# Fitting a minibinder to the sheet of a DUF4258 protein

The binder covers a patch of β-sheet on its target, a DUF4258 domain-containing protein from unclassified Betaproteobacteria. Hydrophobic and aromatic side chains fill the middle of this patch, while its rim is rich in arginines. The binder, an 86-residue helical miniprotein, lays its second and third helices across it.

Target sequence: MEVAAMATYFTEHARARMQQRGISAAAIDMLLSYGRTSHDHHGGEIVFFDKAARERLAKQDPAAARLARTYAVLGSDGMVVTVGHRYRRIRH

Starting binder sequence: MTDAEVTLQVLQEFLAEYGGQFSKDAALFFNTAIAVLEQYIASGEKDEDLLELHYAALDHFKEEAPELYEKFEARADERLAAHRAQ

Computed backbone of the complex, before any changes:
């Protein structure tokens, strides 16, 4: 994803988070292409790798396994509003 | 009722009461947290990815609206404490 495409698909907030958290546009492209979306007509969308996808990433490419905990939050207009890495909670 | 079901009630009540004060982004993150928690509950409270994402969405709400988050957290803590003492 090029700089012009980042301005088109990412809010200013999302771009700052990508820089701050070391999440590349390529990582987000992977997430949007292969991730699972938590769809609901009343809330925003969150895109993440589910367990099956994380297992496939780890088997296919050890370097891609580092993407396993990446997620993105999409606004109603389809722009990426924020991104991050989630951590497994020990107890939840 | 489970803790997740209690938390969902608090989220829905808080949205009804304070939603008019949310910025666009705060509303997005709060509604995302609700939607993900609903899906977690529907999974039988077994899909740990959804629970983690629920907390991630709430963290973004907290960042966007820290004073409103403090009010939500206080209400949720009180309600959960009462539920657990039941």

Every structure and binding effect described here is computed rather than measured. Each variant is made from the running best, initially the starting binder, and compared with it. All mutations are in the binder.

## Two helices on the sheet

Q: What happens on changing aspartate 25 to lysine, in helix 2?

A: Predicted affinity increases, and Lys25 enters the running best. The aspartate only grazes the target's Val81, whereas the longer lysine rests against it and hydrogen-bonds to the target's His13. The gain may come from these contacts or from removing a negative charge beside a hydrophobic patch.

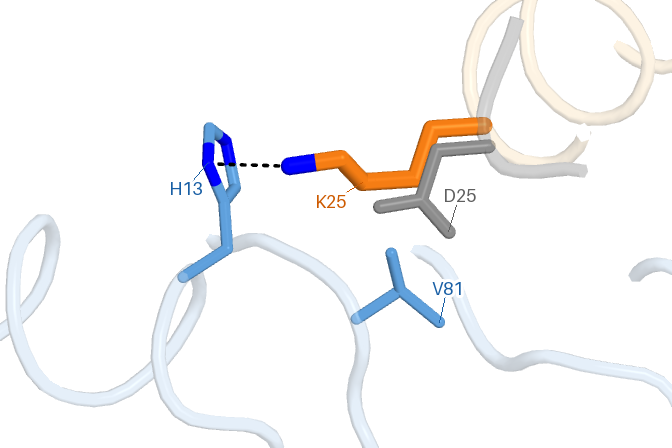
Aspartate 25 to lysine beside His13 and Val81, with the old side chain in gray, the new one in orange and target residues in blue. Dashes in these pictures mark polar contacts in a single prediction; the text goes by what most predictions agree on, which may be fewer bonds.

Q: How does the binder respond to changing leucine 53 to asparagine, in helix 3?

A: Predicted affinity decreases sharply, so Leu53 stays. The leucine nestles among the target's Ile46, Phe48, Tyr71 and Arg86. Asparagine still meets Ile46 and Phe48 and hydrogen-bonds to Arg86, but it loses Tyr71, and the binder's Leu28, Thr32 and Leu50 also lose packing. A hydrogen bond probably cannot repay the cost of burying a polar amide here.

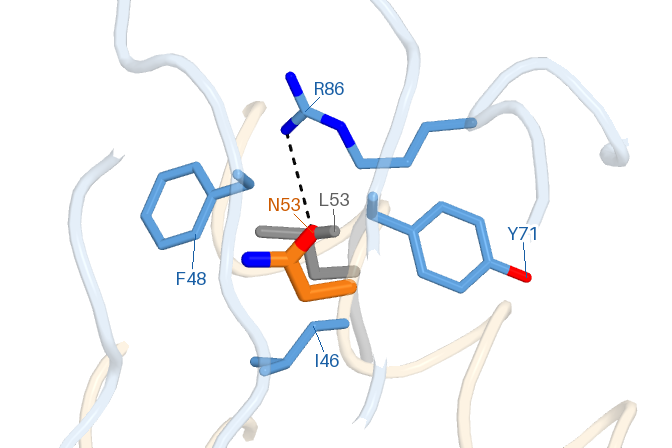
Leucine 53 to asparagine among the target's Ile46, Phe48, Tyr71 and Arg86.

Q: What does changing threonine 32 to isoleucine do in helix 2?

A: The calculation strongly favors it, and Ile32 is carried forward. Threonine lies against the target's Ile46, and isoleucine keeps that contact while also reaching Val73. Nearby, binder Asn31 settles against target Asp40, while binder Gln39 stops packing against target Ser38. Threonine and isoleucine are both β-branched, so the likely benefit is trading a hydroxyl for more hydrocarbon over a nonpolar surface.

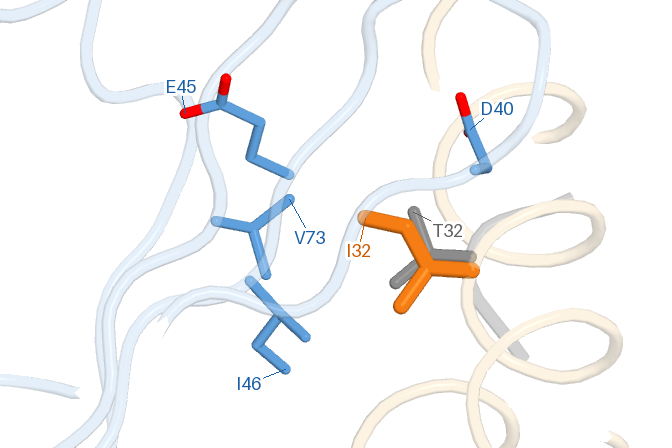
Threonine 32 to isoleucine with the target's Asp40, Glu45, Ile46 and Val73.

## Helix 3, from rim to center

Q: What follows from changing glutamate 52 to tryptophan together with glutamate 63 to aspartate?

A: The pair is predicted to be very harmful and is dropped. Glu52 forms salt bridges with the target's Arg69 and Arg86. Tryptophan lies along the target's Arg86, Tyr87 and Arg88 but offers no countercharge, and packing elsewhere thins. Asp63 preserves the glutamate's bridge to target Arg17, which makes position 52 the likelier cause, though this variant cannot separate them.

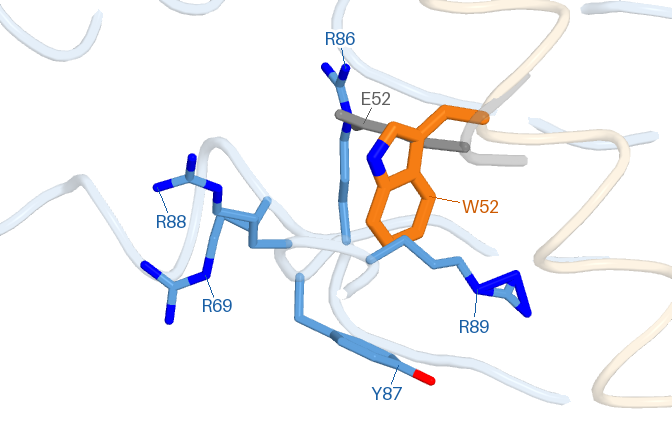
Glutamate 52 to tryptophan near the target's Arg69, Arg86, Tyr87 and Arg88.

Q: How does changing leucine 53 to threonine fare?

A: Predicted affinity decreases, and the leucine remains. Threonine touches the target's Ile46 and Phe48 but falls short of Tyr71 and Arg86, and binder Ile32 parts from target Val73. Neighboring residues pick up contacts, apparently too little to make up for a smaller, more polar side chain in the center.

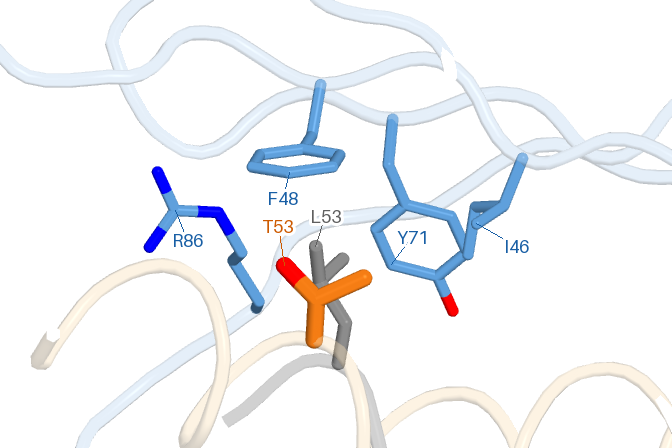
Leucine 53 to threonine among the target's Ile46, Phe48, Tyr71 and Arg86.

Q: What is the effect of changing glutamate 63 to methionine?

A: It is disfavored by the calculation, so Glu63 is retained. Methionine leans on the target's Arg17, with which the glutamate makes a salt bridge. Since the other contacts are unchanged, the lost charge pairing is the simplest explanation.

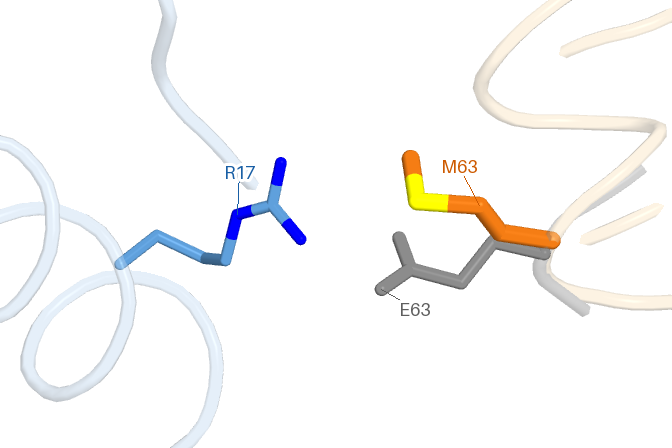
Glutamate 63 to methionine beside the target's Arg17.

Q: What about changing leucine 50 to methionine along with leucine 53 to isoleucine?

A: This variant is predicted to be harmful, and both leucines stay. Position 50 still meets the target's Phe48, and position 53 still meets its Ile46, Phe48, Tyr71 and Arg86. Elsewhere, binder Asp49 gains contact with target Asp50, and binder Leu28 leaves target Gly75. These small shifts do not clearly explain the result, although isoleucine generally suits a helix less well than leucine.

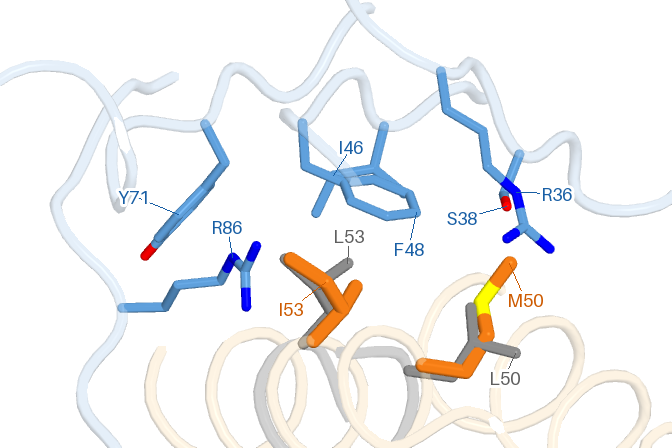
Leucine 50 to methionine and leucine 53 to isoleucine with the target's Ile46, Phe48, Tyr71 and Arg86.

## The hydrophobic strands and their borders

Q: Back in helix 2, what comes of changing leucine 28 to histidine?

A: There is a large decrease in predicted affinity, so Leu28 is kept. Leucine covers the target's Val73, Gly75 and Val81, and histidine exchanges all of that for a hydrogen bond to the backbone of target Leu74. The binder's Lys25, Asn31 and Ile32 lose packing too, suggesting that the polar ring unsettles this stretch of helix.

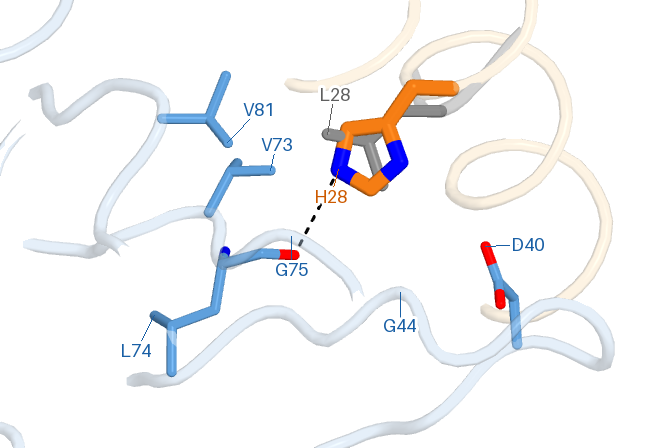
Leucine 28 to histidine near the target's Val73, Leu74, Gly75 and Val81.

Q: How does helix 3 respond to changing leucine 50 to aspartate and glutamate 52 to isoleucine?

A: The calculation strongly disfavors the combination, and neither mutation is kept. Leu50 rests on the target's Phe48, whereas Asp50 finds no stable partner. Ile52 stays against the target's loop but cannot form the glutamate's salt bridges to Arg69 and Arg86. The bridge from binder Asp47 to target Arg36 also disappears. Lost packing and lost charge pairing could both contribute.

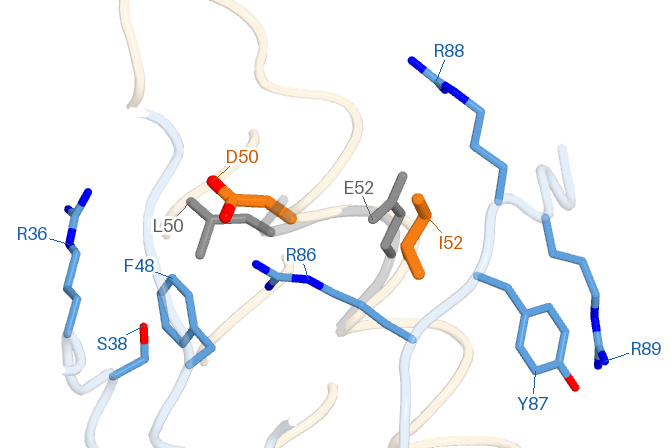
Leucine 50 to aspartate and glutamate 52 to isoleucine near the target's Arg36, Phe48, Arg86, Tyr87 and Arg88.

Q: What does changing leucine 50 to methionine do by itself?

A: It is predicted to be harmless but no help, so the running best is unchanged. Methionine takes over the leucine's contact with target Phe48, while binder Asp49 loses a hydrogen bond to the backbone of target Lys51. This points to Ile53 as the problem in the earlier pairing with Met50, and suggests that shape matters at position 53 as well as hydrophobicity.

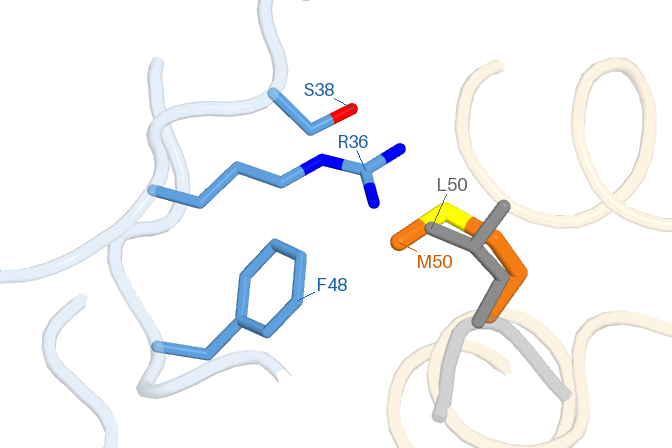
Leucine 50 to methionine beside the target's Arg36, Ser38 and Phe48.

Q: What results from changing leucine 50 to tyrosine together with histidine 60 to asparagine, farther along helix 3?

A: The pair is predicted to be helpful, and both mutations join the running best. Tyrosine keeps the leucine's contact with target Phe48 and adds a hydrogen bond to Arg36. Asparagine retains the histidine's hydrogen bond to target Tyr71 but gives up its packing against Tyr71 and Thr82. Among other shifts, binder Glu63 gains a salt bridge to target Arg21, and binder Ile32 leaves target Val73. Neither mutation can be credited alone.

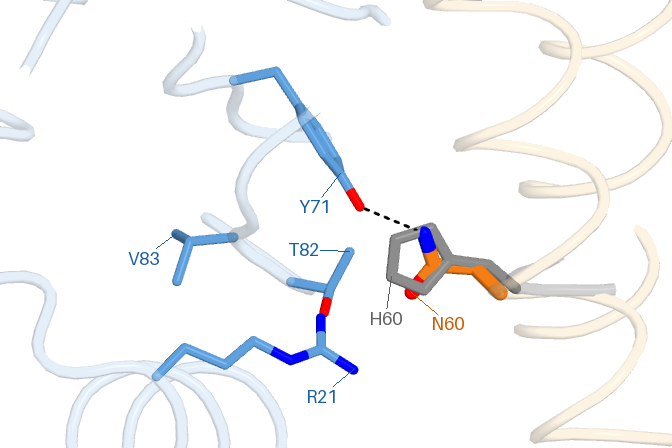
Histidine 60 to asparagine with the target's Arg21, Tyr71, Thr82 and Val83.

Q: And what about changing asparagine 60 to aspartate?

A: Predicted affinity holds about level, and Asn60 stays. The two side chains have nearly the same shape, and each hydrogen-bonds to the target's Tyr71. That bond may matter more here than whether the side chain is neutral or acidic.

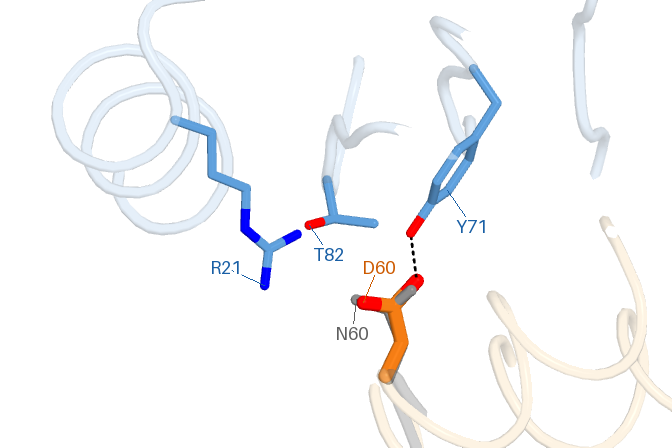
Asparagine 60 to aspartate with the target's Arg21, Tyr71 and Thr82.

## The arginine-rich rim and Tyr71 of the target

Q: What happens on changing glutamate 52 to lysine and asparagine 60 to glutamine?

A: Predicted affinity decreases steeply, and the variant is set aside. The calculation cannot place the binder reliably, so no new contacts can be described. In the running best, Glu52 pairs with the target's Arg69 and Arg86, and Asn60 bonds to its Tyr71. Repulsion between lysine and those arginines is plausible, but the longer glutamine may also contribute.

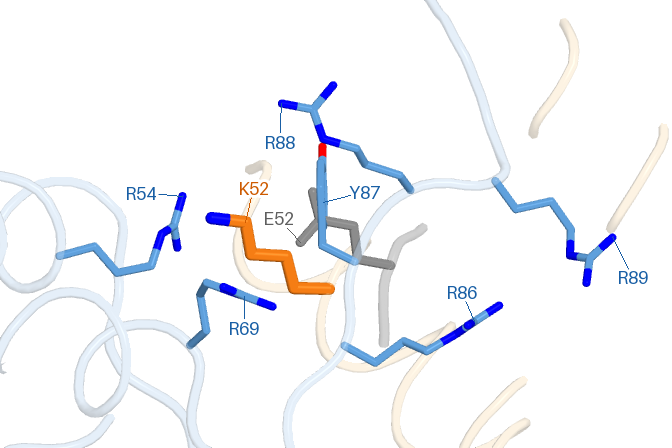
Glutamate 52 to lysine with the target's Arg54, Arg69, Arg86 and Arg88.

Q: What is the effect of changing tyrosine 40 to glutamine in helix 2 and tyrosine 55 to serine in helix 3?

A: The calculation is about indifferent, and both tyrosines remain. Tyr40 only brushes the target's Arg91, and glutamine makes no lasting contact. Tyr55 lies against the target's Arg89, which serine scarcely reaches. These peripheral rings appear to add little.

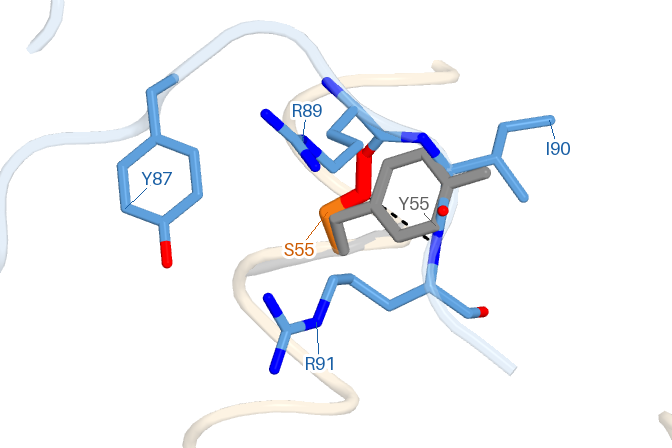
Tyrosine 55 to serine near the target's Tyr87, Arg89, Ile90 and Arg91.

Q: How does changing tyrosine 50 to arginine fare?

A: Predicted affinity is essentially unchanged, so Tyr50 stays. Arginine loses the hydrogen bond to target Arg36 and puts a like charge beside it, yet bonds to target Ser38 and still lies on Phe48. Binder Ile32 also shifts from target Glu45 to Val73. Gains and losses may cancel, with the arginine's long hydrocarbon stem standing in for the ring.

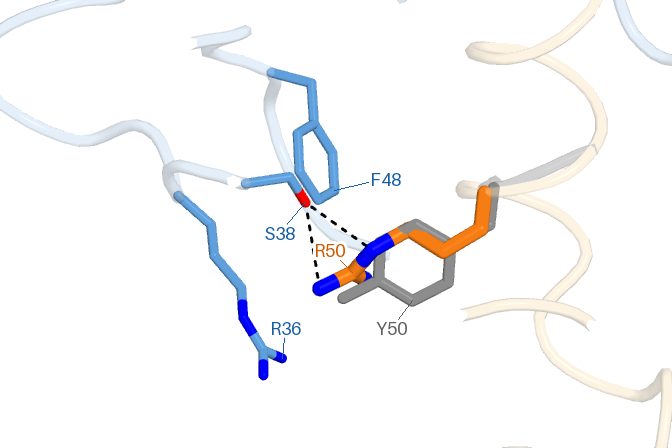
Tyrosine 50 to arginine beside the target's Arg36, Ser38 and Phe48.

## The outer reaches of both helices

Q: What follows from changing glutamate 48 to glutamine and asparagine 60 to valine, both in helix 3?

A: Together they are predicted to be very harmful, and neither is adopted. Position 48 merely skims the target, at Arg91 before and Arg89 after. Valine cannot make the asparagine's hydrogen bond to target Tyr71 and hardly reaches that ring. Binder Glu63 also loses target Arg21, and binder Phe29 loses target Val81, although Lys25 and Asp47 of the binder gain polar contacts. Val60 is the likelier cause, but it is not tested alone.

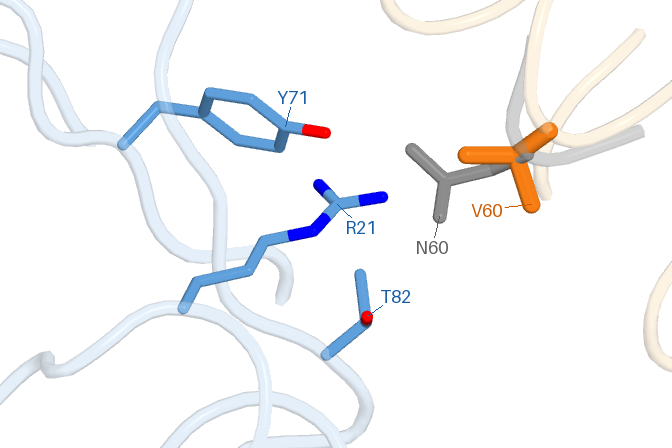
Asparagine 60 to valine with the target's Arg21, Tyr71 and Thr82.

Q: What comes of changing lysine 25 to asparagine and valine 36 to leucine, in helix 2?

A: The pair is predicted to be neutral, leaving the running best as it is. Asparagine only grazes the target's His13 and Val81, against which lysine rests, while leucine turns the valine's glancing contact with target Ile46 into closer packing. These effects may offset each other, or position 25 may chiefly benefit from not being aspartate.

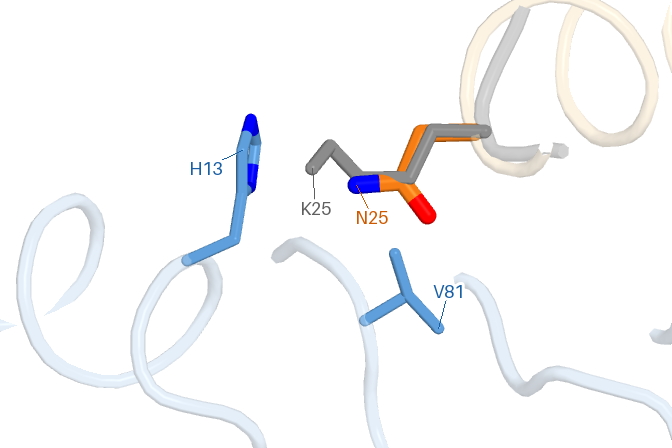
Lysine 25 to asparagine beside the target's His13 and Val81.

## The interface as a whole

The overall best design carries aspartate 25 to lysine, threonine 32 to isoleucine, leucine 50 to tyrosine and histidine 60 to asparagine. The calculation favors it by a wide margin over the starting binder and places its interface with confidence.

Final binder sequence: MTDAEVTLQVLQEFLAEYGGQFSKKAALFFNIAIAVLEQYIASGEKDEDYLELHYAALDNFKEEAPELYEKFEARADERLAAHRAQ

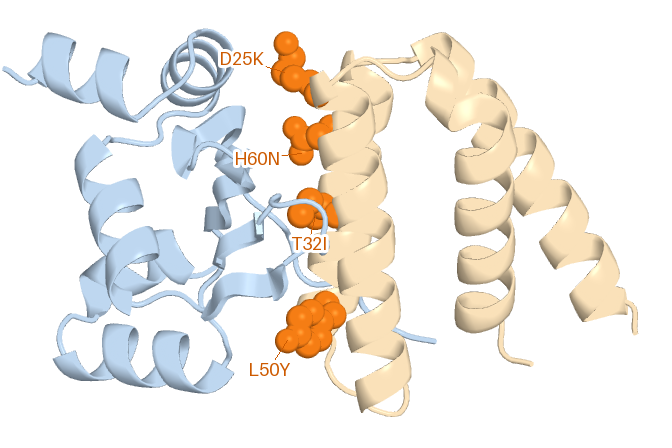
The final complex, with the target in pale blue, the binder in pale orange and side chains that differ from the start as orange spheres.

Over the middle of the target's sheet, the predictions favor well-fitted hydrophobic side chains. The binder's Leu28 and Phe29 cover target Val73 and Val81, although Phe29 is never varied. Binder Ile32, lying on target Ile46, brings the largest predicted gain. At binder position 53, among target Ile46, Phe48 and Tyr71, leucine is preferred to asparagine, threonine and apparently even isoleucine.

Around the rim, the predictions favor acidic side chains facing arginines: binder Glu52 with target Arg69 and Arg86, and binder Glu63 with target Arg17 and Arg21. The evidence for Glu52 comes only from paired mutations. Binder position 60 appears to suit a compact hydrogen-bonding partner for target Tyr71, such as asparagine or aspartate. Position 50 accepts varied side chains large enough to lie on target Phe48, position 25 prefers lysine to aspartate, and positions 40 and 55 look permissive.

The predictions argue against polar replacements for the binder's Leu28, Ile32 or Leu53, against removing the negative charge at positions 52 or 63, and against variants that abandon the target's Phe48 at position 50 or the hydrogen bond to its Tyr71 at position 60.